The target is the pentacotripeptide-repeat region of a PRORP domain-containing protein from the grass family, Poaceae. Its binding site is a helical surface where tyrosines and aliphatic side chains form a hydrophobic patch with a polar, partly charged rim.

Target sequence: MDIVLRRMTELSCMPNVYSYNILLKGLCDENRSQEALELLHIMDDDRGGCPPNVVSYNTVIDGFFKEGDLDKAYSTYREMLDRRILPDVVTYTSIIAALCKTQAMDKAVERQVDQEKQAVQ

Starting minibinder, 85 residues: SEKASAYKLAKKIAKIFERKSLEELEKAALYAILLVNGKISKTELAEIIARGELTKEEFKKYYNELSPENKKMYKEIVKELKKQQ

Co-folded model of the target and the binder:
């Protein structure tokens, strides 16, 4: 009895969440992470049978980081915590990689400003 | 400078992970220095945070292995982070 109920529950929940996560990834890959966030909130609807999981949040968070929208990425991470979805290594790797990327971008801008000053001379 | 780079990264770490206590700010400073110096990778730090952060013993080990210059930098960064409180 319990095995049948577990299989039905796993099949019902897993395909729906998996399907939503594919859509989230597709939107994020097209630089449409705000639409992905809106879809994430639809998944979180009380009528939904497949609430978002850690993969759902990681996908949207990474999408905002890639689009350079740090504020949205951070607020989505906060929402993940508020929903008691535990961040994992993928979550933290995305955050840390984004923080390190902003350091490299800051240095590249500084080098370009220095080159422009030299060209004026 | 190296200090300015480590400080900016430590401040970003403290902000995103909401580090407020002295212990939390000390970890943010250490993590930033270790990343900037290449002593840990991004993935290694992510694993540390995911498992519940450095133990007190692990923190001491990383700190004691810092050069005298990096220990000075660490103390200055912690002082600056406390000013943000």
């Amino acid at each position: 009895m319990d095995i049948v109920l577990r299989r039905m529950t796993e099949l019902s929940c897993m395909p729906n969440v998996y399907s939503y996560n594919i859509l989230l990834k597709g939107l994020c890959d097209e630089n449409r992470s705000q639409e992905a966030l809106e879809l994430l909130h639809i998944m979180d609807d009380d009528r939904g049978g497949c609430p978002p999981n850690v993969v759902s949040y990681n996908t949207v968070i990474d999408g905002f980081f890639k689009e350079g929208d740090l504020d949205k990425a951070y607020s989505t991470y906060r929402e993940m915590l508020d929903r008691r979805i535990l961040p994992d290594v993928v979550t933290y790797t995305s955050i840390i990689a984004a923080l390190c990327k902003t350091q490299a971008m800051d240095k590249a801008v500084e080098r370009q400003v220095d080159q422009e000053k030299q060209a004026v001379q | 400078s190296e200090k300015a780079s480590a400080y900016k990264l430590a401040k970003k770490i403290a902000k995103i992970f909401e580090r407020k206590s002295l212990e939390e700010l000390e970890k943010a400073a250490l993590y930033a220095i270790l990343l900037v110096n290449g002593k840990i990778s991004k993935t290694e730090l992510a694993e540390i945070i995911a498992r519940g952060e450095l133990t007190k013993e692990e923190f001491k080990k990383y700190y004691n292995e810092l050069s005298p210059e990096n220990k000075k930098m660490y103390k200055e960064i912690v002082k600056e982070l406390k000013k943000q409180q």

Every structure and effect described here was predicted, and none rests on a binding measurement.

In the starting model, the binder's helix 1 and the following loop lay against the target's Tyr74, Tyr77, Tyr92, Ile95 and Leu99, while helix 3 covered the target's Val89, Tyr92, Thr93 and Ile96. Each mutant was compared with the template, meaning the best design so far, which was initially the starting sequence.

## Mutant 1

With I13L, I16Y and K42W, predicted affinity fell sharply. The binder's Ile16 had packed against the target's Tyr74, Tyr77 and Ile95, and its Lys42 against Ile96, Ala97 and Cys100, while Ile13 only grazed Leu99. The new aromatic rings may have been too bulky, but the mutant had no reliable bound model in which to check this.

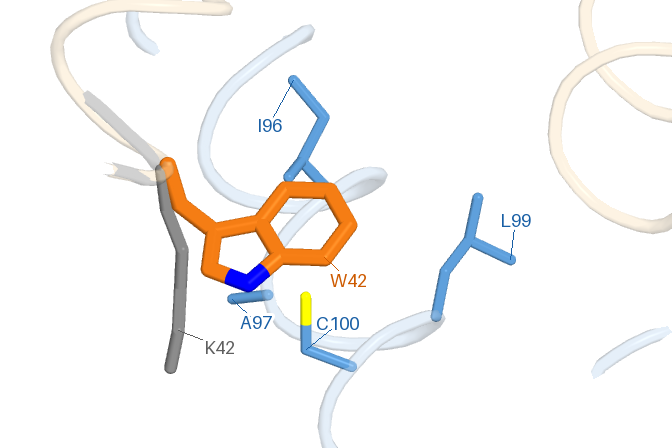
K42W overlaid on the template's pose near the target's Ile96, Ala97 and Cys100, with the old side chain gray, the new one orange and target residues blue. Throughout, dashed lines are the polar contacts of just the one model drawn; a bond that most other predictions lack is treated as absent in the text.

## Mutant 2

The predicted effect of L9I, L45N, A46G and E47D was strongly negative, and the binder's placement became uncertain. Its Leu9 had rested on the target's Leu99 and Gln103, and the three helix 3 residues on Val89, Tyr92, Thr93 and Ile96. Asparagine at 45 would offer Ile96 a polar amide in place of leucine's hydrocarbon, one plausible cost.

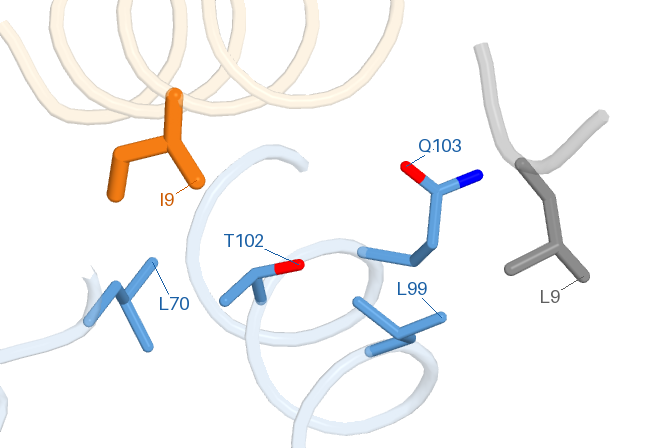
L9I overlaid on the template's pose, with the target's Leu99 and Gln103.

## Mutant 3

E18L, K42T and A46E were heavily disfavored by the calculation. No convincing complex emerged. Leucine could not keep the salt bridge from the binder's Glu18 to the target's Arg78, and threonine shortened the side chain lying across Ile96 and Cys100. Glutamate at 46 probably forced a charge into alanine's narrow space against the target's Tyr92 and Thr93.

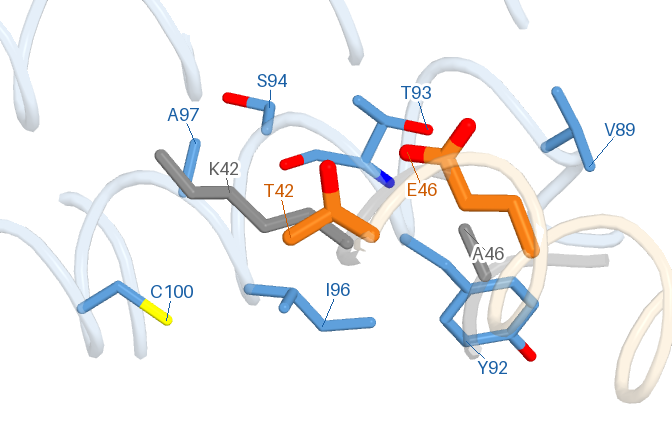
K42T and A46E overlaid on the template's pose, with the target's Tyr92, Thr93 and Ile96.

## Mutant 4

Combining L9N, I16V and F17L decreased predicted affinity greatly, leaving no dependable pose. Each substitution removed hydrophobic surface: from binder position 9 against the target's Leu99, and from positions 16 and 17 against Tyr77, Ile95 and their neighbors. Together they may have left the patch poorly covered.

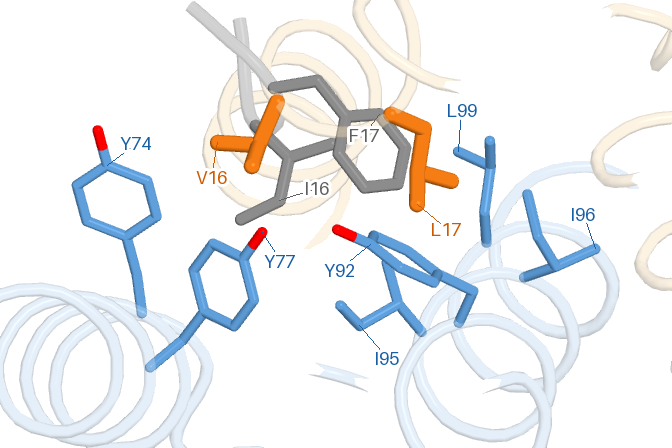
I16V and F17L with the target's Tyr74, Tyr77, Tyr92 and Ile95.

## Mutant 5

F17L, L45K, E47D and A50I were computed to be very unfavorable. Lysine brought a charge to where the binder's Leu45 had met the target's Ile96, and isoleucine added branching where Ala50 had fitted against Val89 and Tyr92. Either could have disrupted helix 3 packing, though without a trustworthy pose the shortened residues 17 and 47 also remained suspects.

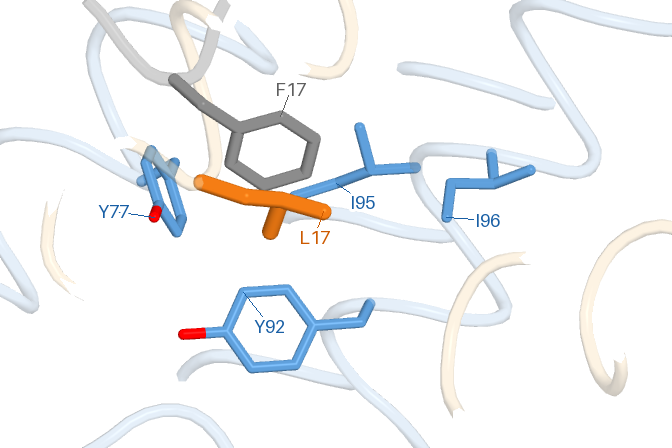
F17L with the target's Tyr77, Tyr92 and Ile95.

## Mutant 6

Predicted affinity dropped steeply with K8A, L9E and E47P, and the binding mode was unresolved. The binder's Lys8 had only brushed the target, so the other substitutions were likelier causes. Glutamate set a charge beside the target's hydrophobic Leu99, and proline could have distorted helix 3 where it met Val89.

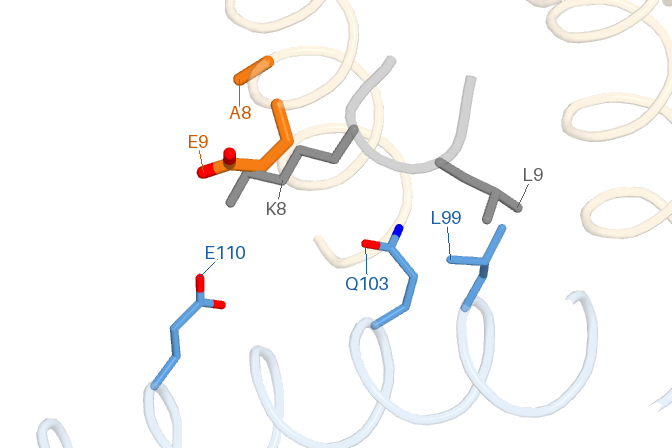
L9E and K8A overlaid on the template's pose, with the target's Leu99, Gln103 and Glu110.

## Mutant 7

With E2S, K12Q, I16L and K27N, predicted affinity rose, and this mutant became the template. The binder's Lys12 had hydrogen-bonded to the target's Thr102 and paired with Asp106. Gln12 instead made a backbone hydrogen bond with Tyr74 while still packing on Leu99, and the Asp106 salt bridge passed to the binder's Lys8.

The binder's Leu16 kept isoleucine's contacts, reached the target's Tyr92 and formed a backbone hydrogen bond with Tyr77. Elsewhere, binder Lys15 settled on Tyr74 and binder Leu35 on Ile96 and Cys100, while Phe17 withdrew from Tyr92 and Ile95. Leucine, branching farther from the backbone, may have allowed this reseating. Binder positions 2 and 27 made no lasting contact, but no substitution was tested alone.

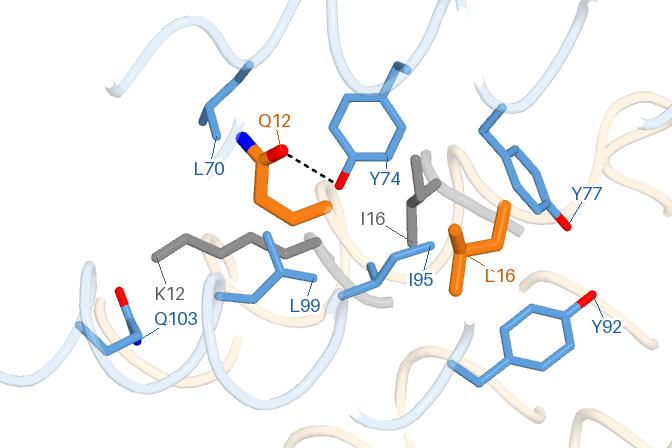
I16L and K12Q with the target's Tyr74, Tyr77, Tyr92, Ile95 and Leu99.

## Mutant 8

Q12E, I13L, R19G and A46G left predicted affinity essentially unchanged, so the template stayed. The binder's Glu12 kept glutamine's contacts and added a hydrogen bond to the target's Tyr74. Gly46 only skimmed Tyr92 and Thr93, Leu35 lost the target's Cys100, and Ala50 gained Asp88. Binder positions 13 and 19 still made little or no contact. Small gains and losses may have cancelled.

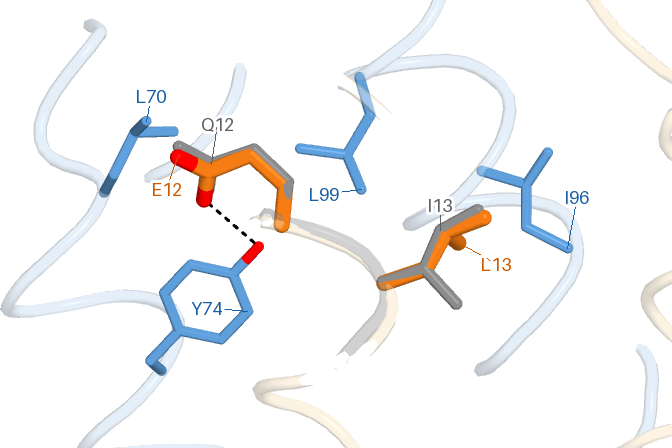
Q12E and I13L with the target's Tyr74, Ile96 and Leu99.

## Mutant 9

The calculation strongly disfavored L9I, E18K, L35V and A50S. The binder's Ile9 packed on the target's Gln103 instead of Leu99, and the shorter Val35 lost Ile96 and scarcely reached Cys100. Lys18 lost glutamate's faint contacts, whereas Ser50 kept alanine's. Backbone hydrogen bonds from binder Ser5 to Gln103 and from Gln12 to Tyr74 also disappeared, suggesting that weaker hydrophobic anchoring had let helix 1 slip.

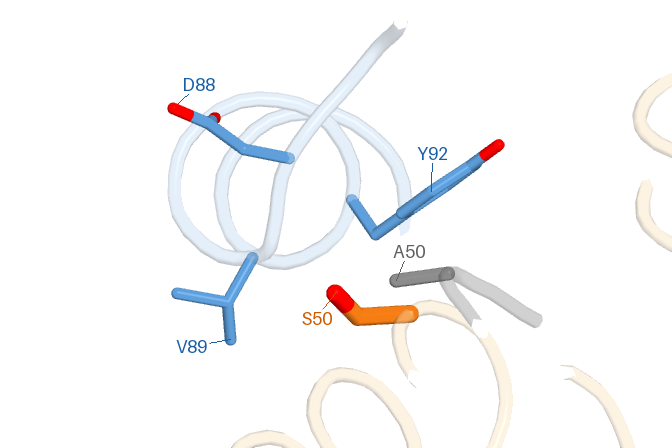
A50S with the target's Asp88, Val89 and Tyr92.

## Mutant 10

For L16E, E18Y and L35F, the predicted effect was severely negative. No credible pose was found. Glutamate would bury a charge where the binder's Leu16 had sat among the target's tyrosines and Ile95, the most obvious liability. Rings at binder position 18, near Arg78, and position 35, against Ile96 and Cys100, may have added to it.

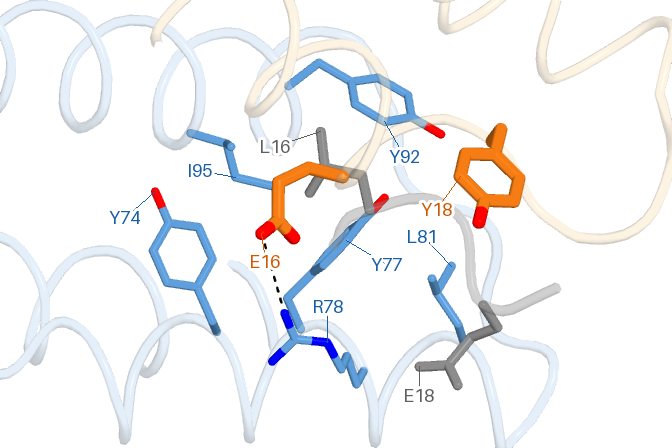
L16E and E18Y with the target's Tyr77, Arg78, Tyr92 and Ile95.

## Mutant 11

L9F, L16F, K42Q and A50L lowered predicted affinity substantially. The larger side chains did find new target partners: Phe9 reached Cys100 and Gln103, Phe16 reached Phe65 and Leu99, and Leu50 reached Asp88. However, Phe16 gave up Tyr92 and the backbone hydrogen bond with Tyr77, Gln12 lost its bond with Tyr74, and Gln42 left Cys100. The added bulk apparently widened contact at the expense of fit.

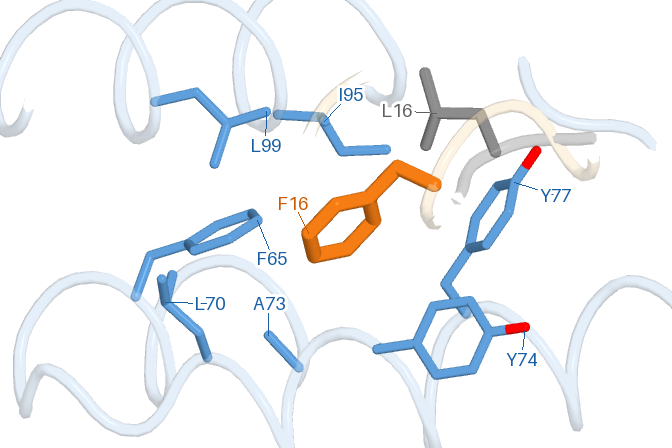
L16F with the target's Phe65, Tyr74, Tyr77, Ile95 and Leu99.

## Mutant 12

A large decrease in predicted affinity followed L45K, A46V and A50V, with no well-defined complex. All three altered the face of the binder's helix 3. Lysine again put a charge by the target's Ile96, and the branched valines, which suit helices less well than alanine, may have crowded Tyr92.

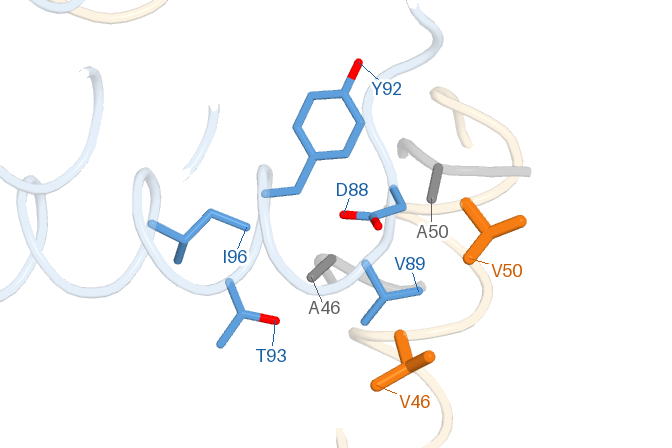
A46V and A50V overlaid on the template's pose, with the target's Val89, Tyr92 and Thr93.

## Mutant 13

E18P, L35F, A46V and A50G were computed to be highly unfavorable. The binder's Val46 gained the target's Ile96, but Phe35 lost it, and Gly50 left Val89 and hardly met Tyr92. Pro18 stayed marginal, while binder Ser5 lost its bond with Gln103 and Lys42 its contact with Ala97. Valine thus found room, but the reshaped surface seemed to match the target less well.

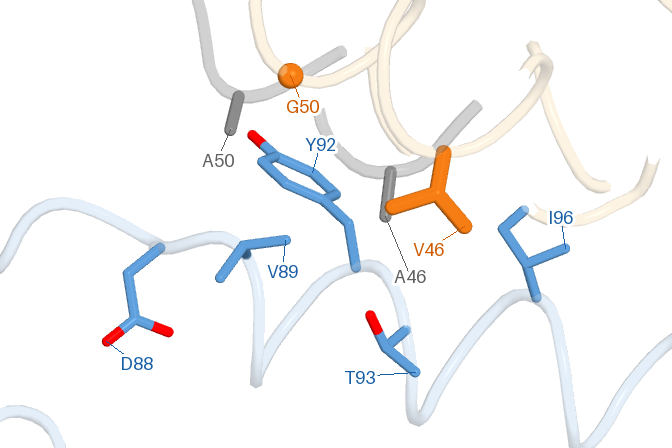
A46V and A50G with the target's Val89, Tyr92, Thr93 and Ile96.

## Mutant 14

Predicted affinity fell far below the template's with K8P, L35Y and A50M, and the pose could not be trusted. Proline removed the binder's salt bridge to the target's Asp106 and probably strained helix 1. Tyrosine and methionine also demanded more room against the target's Ile96 and Tyr92, respectively.

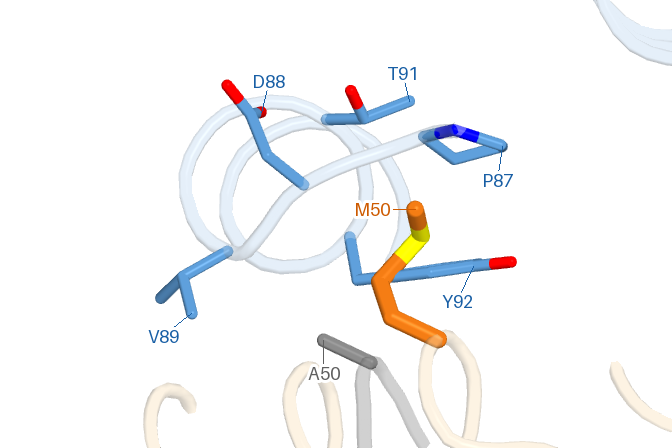
A50M overlaid on the template's pose, with the target's Asp88, Val89 and Tyr92.

## Mutant 15

K8R, Q12M and L45E had a large negative predicted effect and gave no secure placement. Arginine could in principle still pair with the target's Asp106. More suspect were the loss of the binder's polar Gln12 beside Tyr74 and, especially, a carboxylate replacing Leu45 against Ile96.

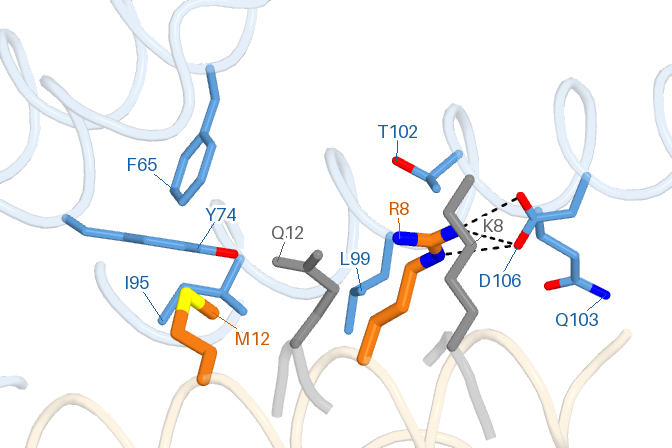
Q12M and K8R with the target's Tyr74, Leu99 and Asp106.

## Mutant 16

With S5D, L9K, A46D and I49R, predicted affinity decreased drastically. Every substitution introduced a charge at a contact: binder position 5 by the target's Gln103, 9 on Leu99, and 46 and 49 on Tyr92. The cost of stripping water from these groups could explain why no reliable complex formed in the model.

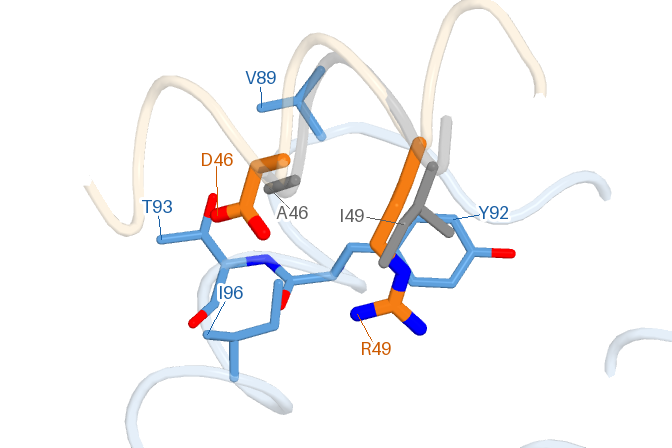
I49R and A46D overlaid on the template's pose, with the target's Tyr92, Thr93 and Ile96.

## Mutant 17

V36M, K42A and E53N were favored by the calculation and carried forward into a new template. The binder's Ala42 kept lysine's packing on the target's Ile96 and Ala97 but no longer reached Cys100. Met36, unlike valine, lightly touched Gln103 and Lys107, and position 53 stayed out of contact.

Removing a charge beside Ile96 while strongly supporting the helix may have helped. Yet the binder's Leu16 lost Tyr74 and its Lys20 approached the like-charged Arg78, so the contacts did not fully explain the gain.

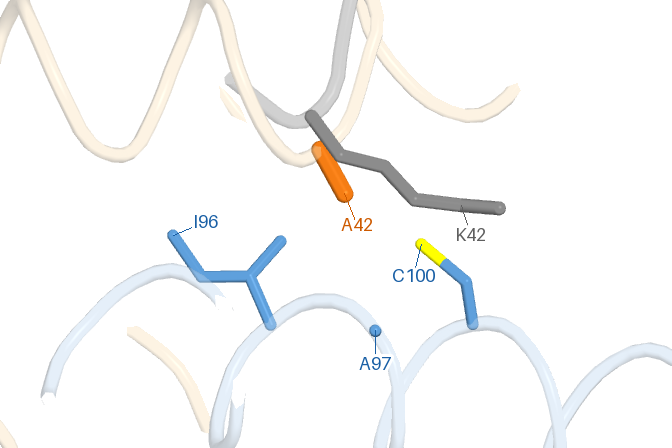
K42A with the target's Ile96, Ala97 and Cys100.

## Mutant 18

E18V, L35G, T43I and L45S brought a steep fall in predicted affinity, with no clear bound pose. The binder's Glu18 had packed on the target's Leu81, and Thr43 had just grazed Thr93. The larger loss was probably at Ile96, which was deprived of both binder leucines, 35 and 45.

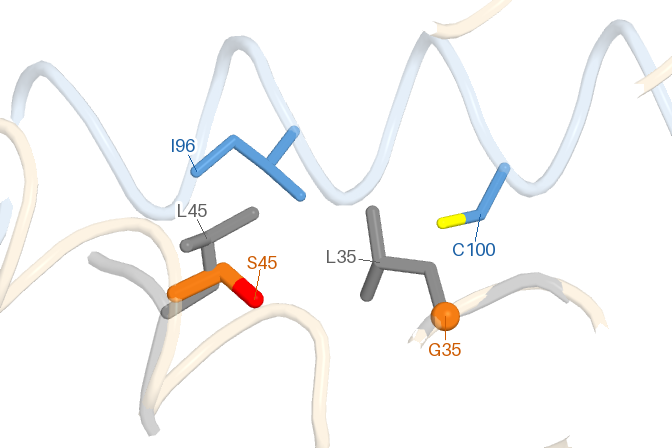
L35G and L45S with the target's Ile96 and Cys100.

## The final design

Mutant 17 was the best overall, with a confidently modelled interface and predicted affinity far above the start. It carried E2S, K12Q, I16L, K27N, V36M, K42A and E53N.

Final sequence: SSKASAYKLAKQIAKLFERKSLEELENAALYAILLMNGKISATELAEIIARGNLTKEEFKKYYNELSPENKKMYKEIVKELKKQQ

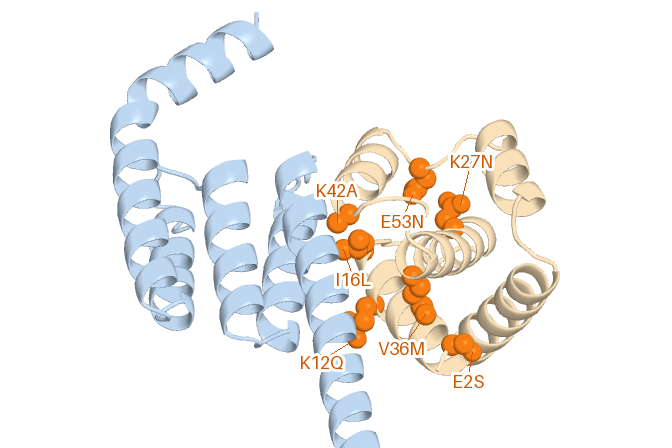
The final complex, with the target pale blue, the binder pale orange and side chains differing from the start as orange spheres.

## What the predictions favored

Substitutions always came in groups, so individual preferences remain inferences. The predictions favored medium-sized aliphatic side chains over the target's hydrophobic patch: binder Leu16 on Tyr77, Tyr92 and Ile95, Leu9 on Leu99, Leu35 and Leu45 on Ile96, and Ile49 on Tyr92. Where helix 3 approached closely, they favored alanine at binder positions 42, 46 and 50, with glycine tolerated at 46 in one combination.

Polar groups suited the rim, with binder Gln12 or Glu12 bonding to Tyr74, Lys8 pairing with Asp106, and Ser5 making a backbone hydrogen bond with Gln103. The calculations argued against charges at binder positions 9, 16, 45, 46 and 49, aromatic rings at 9, 16, 35 and 42, shortening the contact leucines, enlarging Ala46 or Ala50, and placing proline in the contact helices.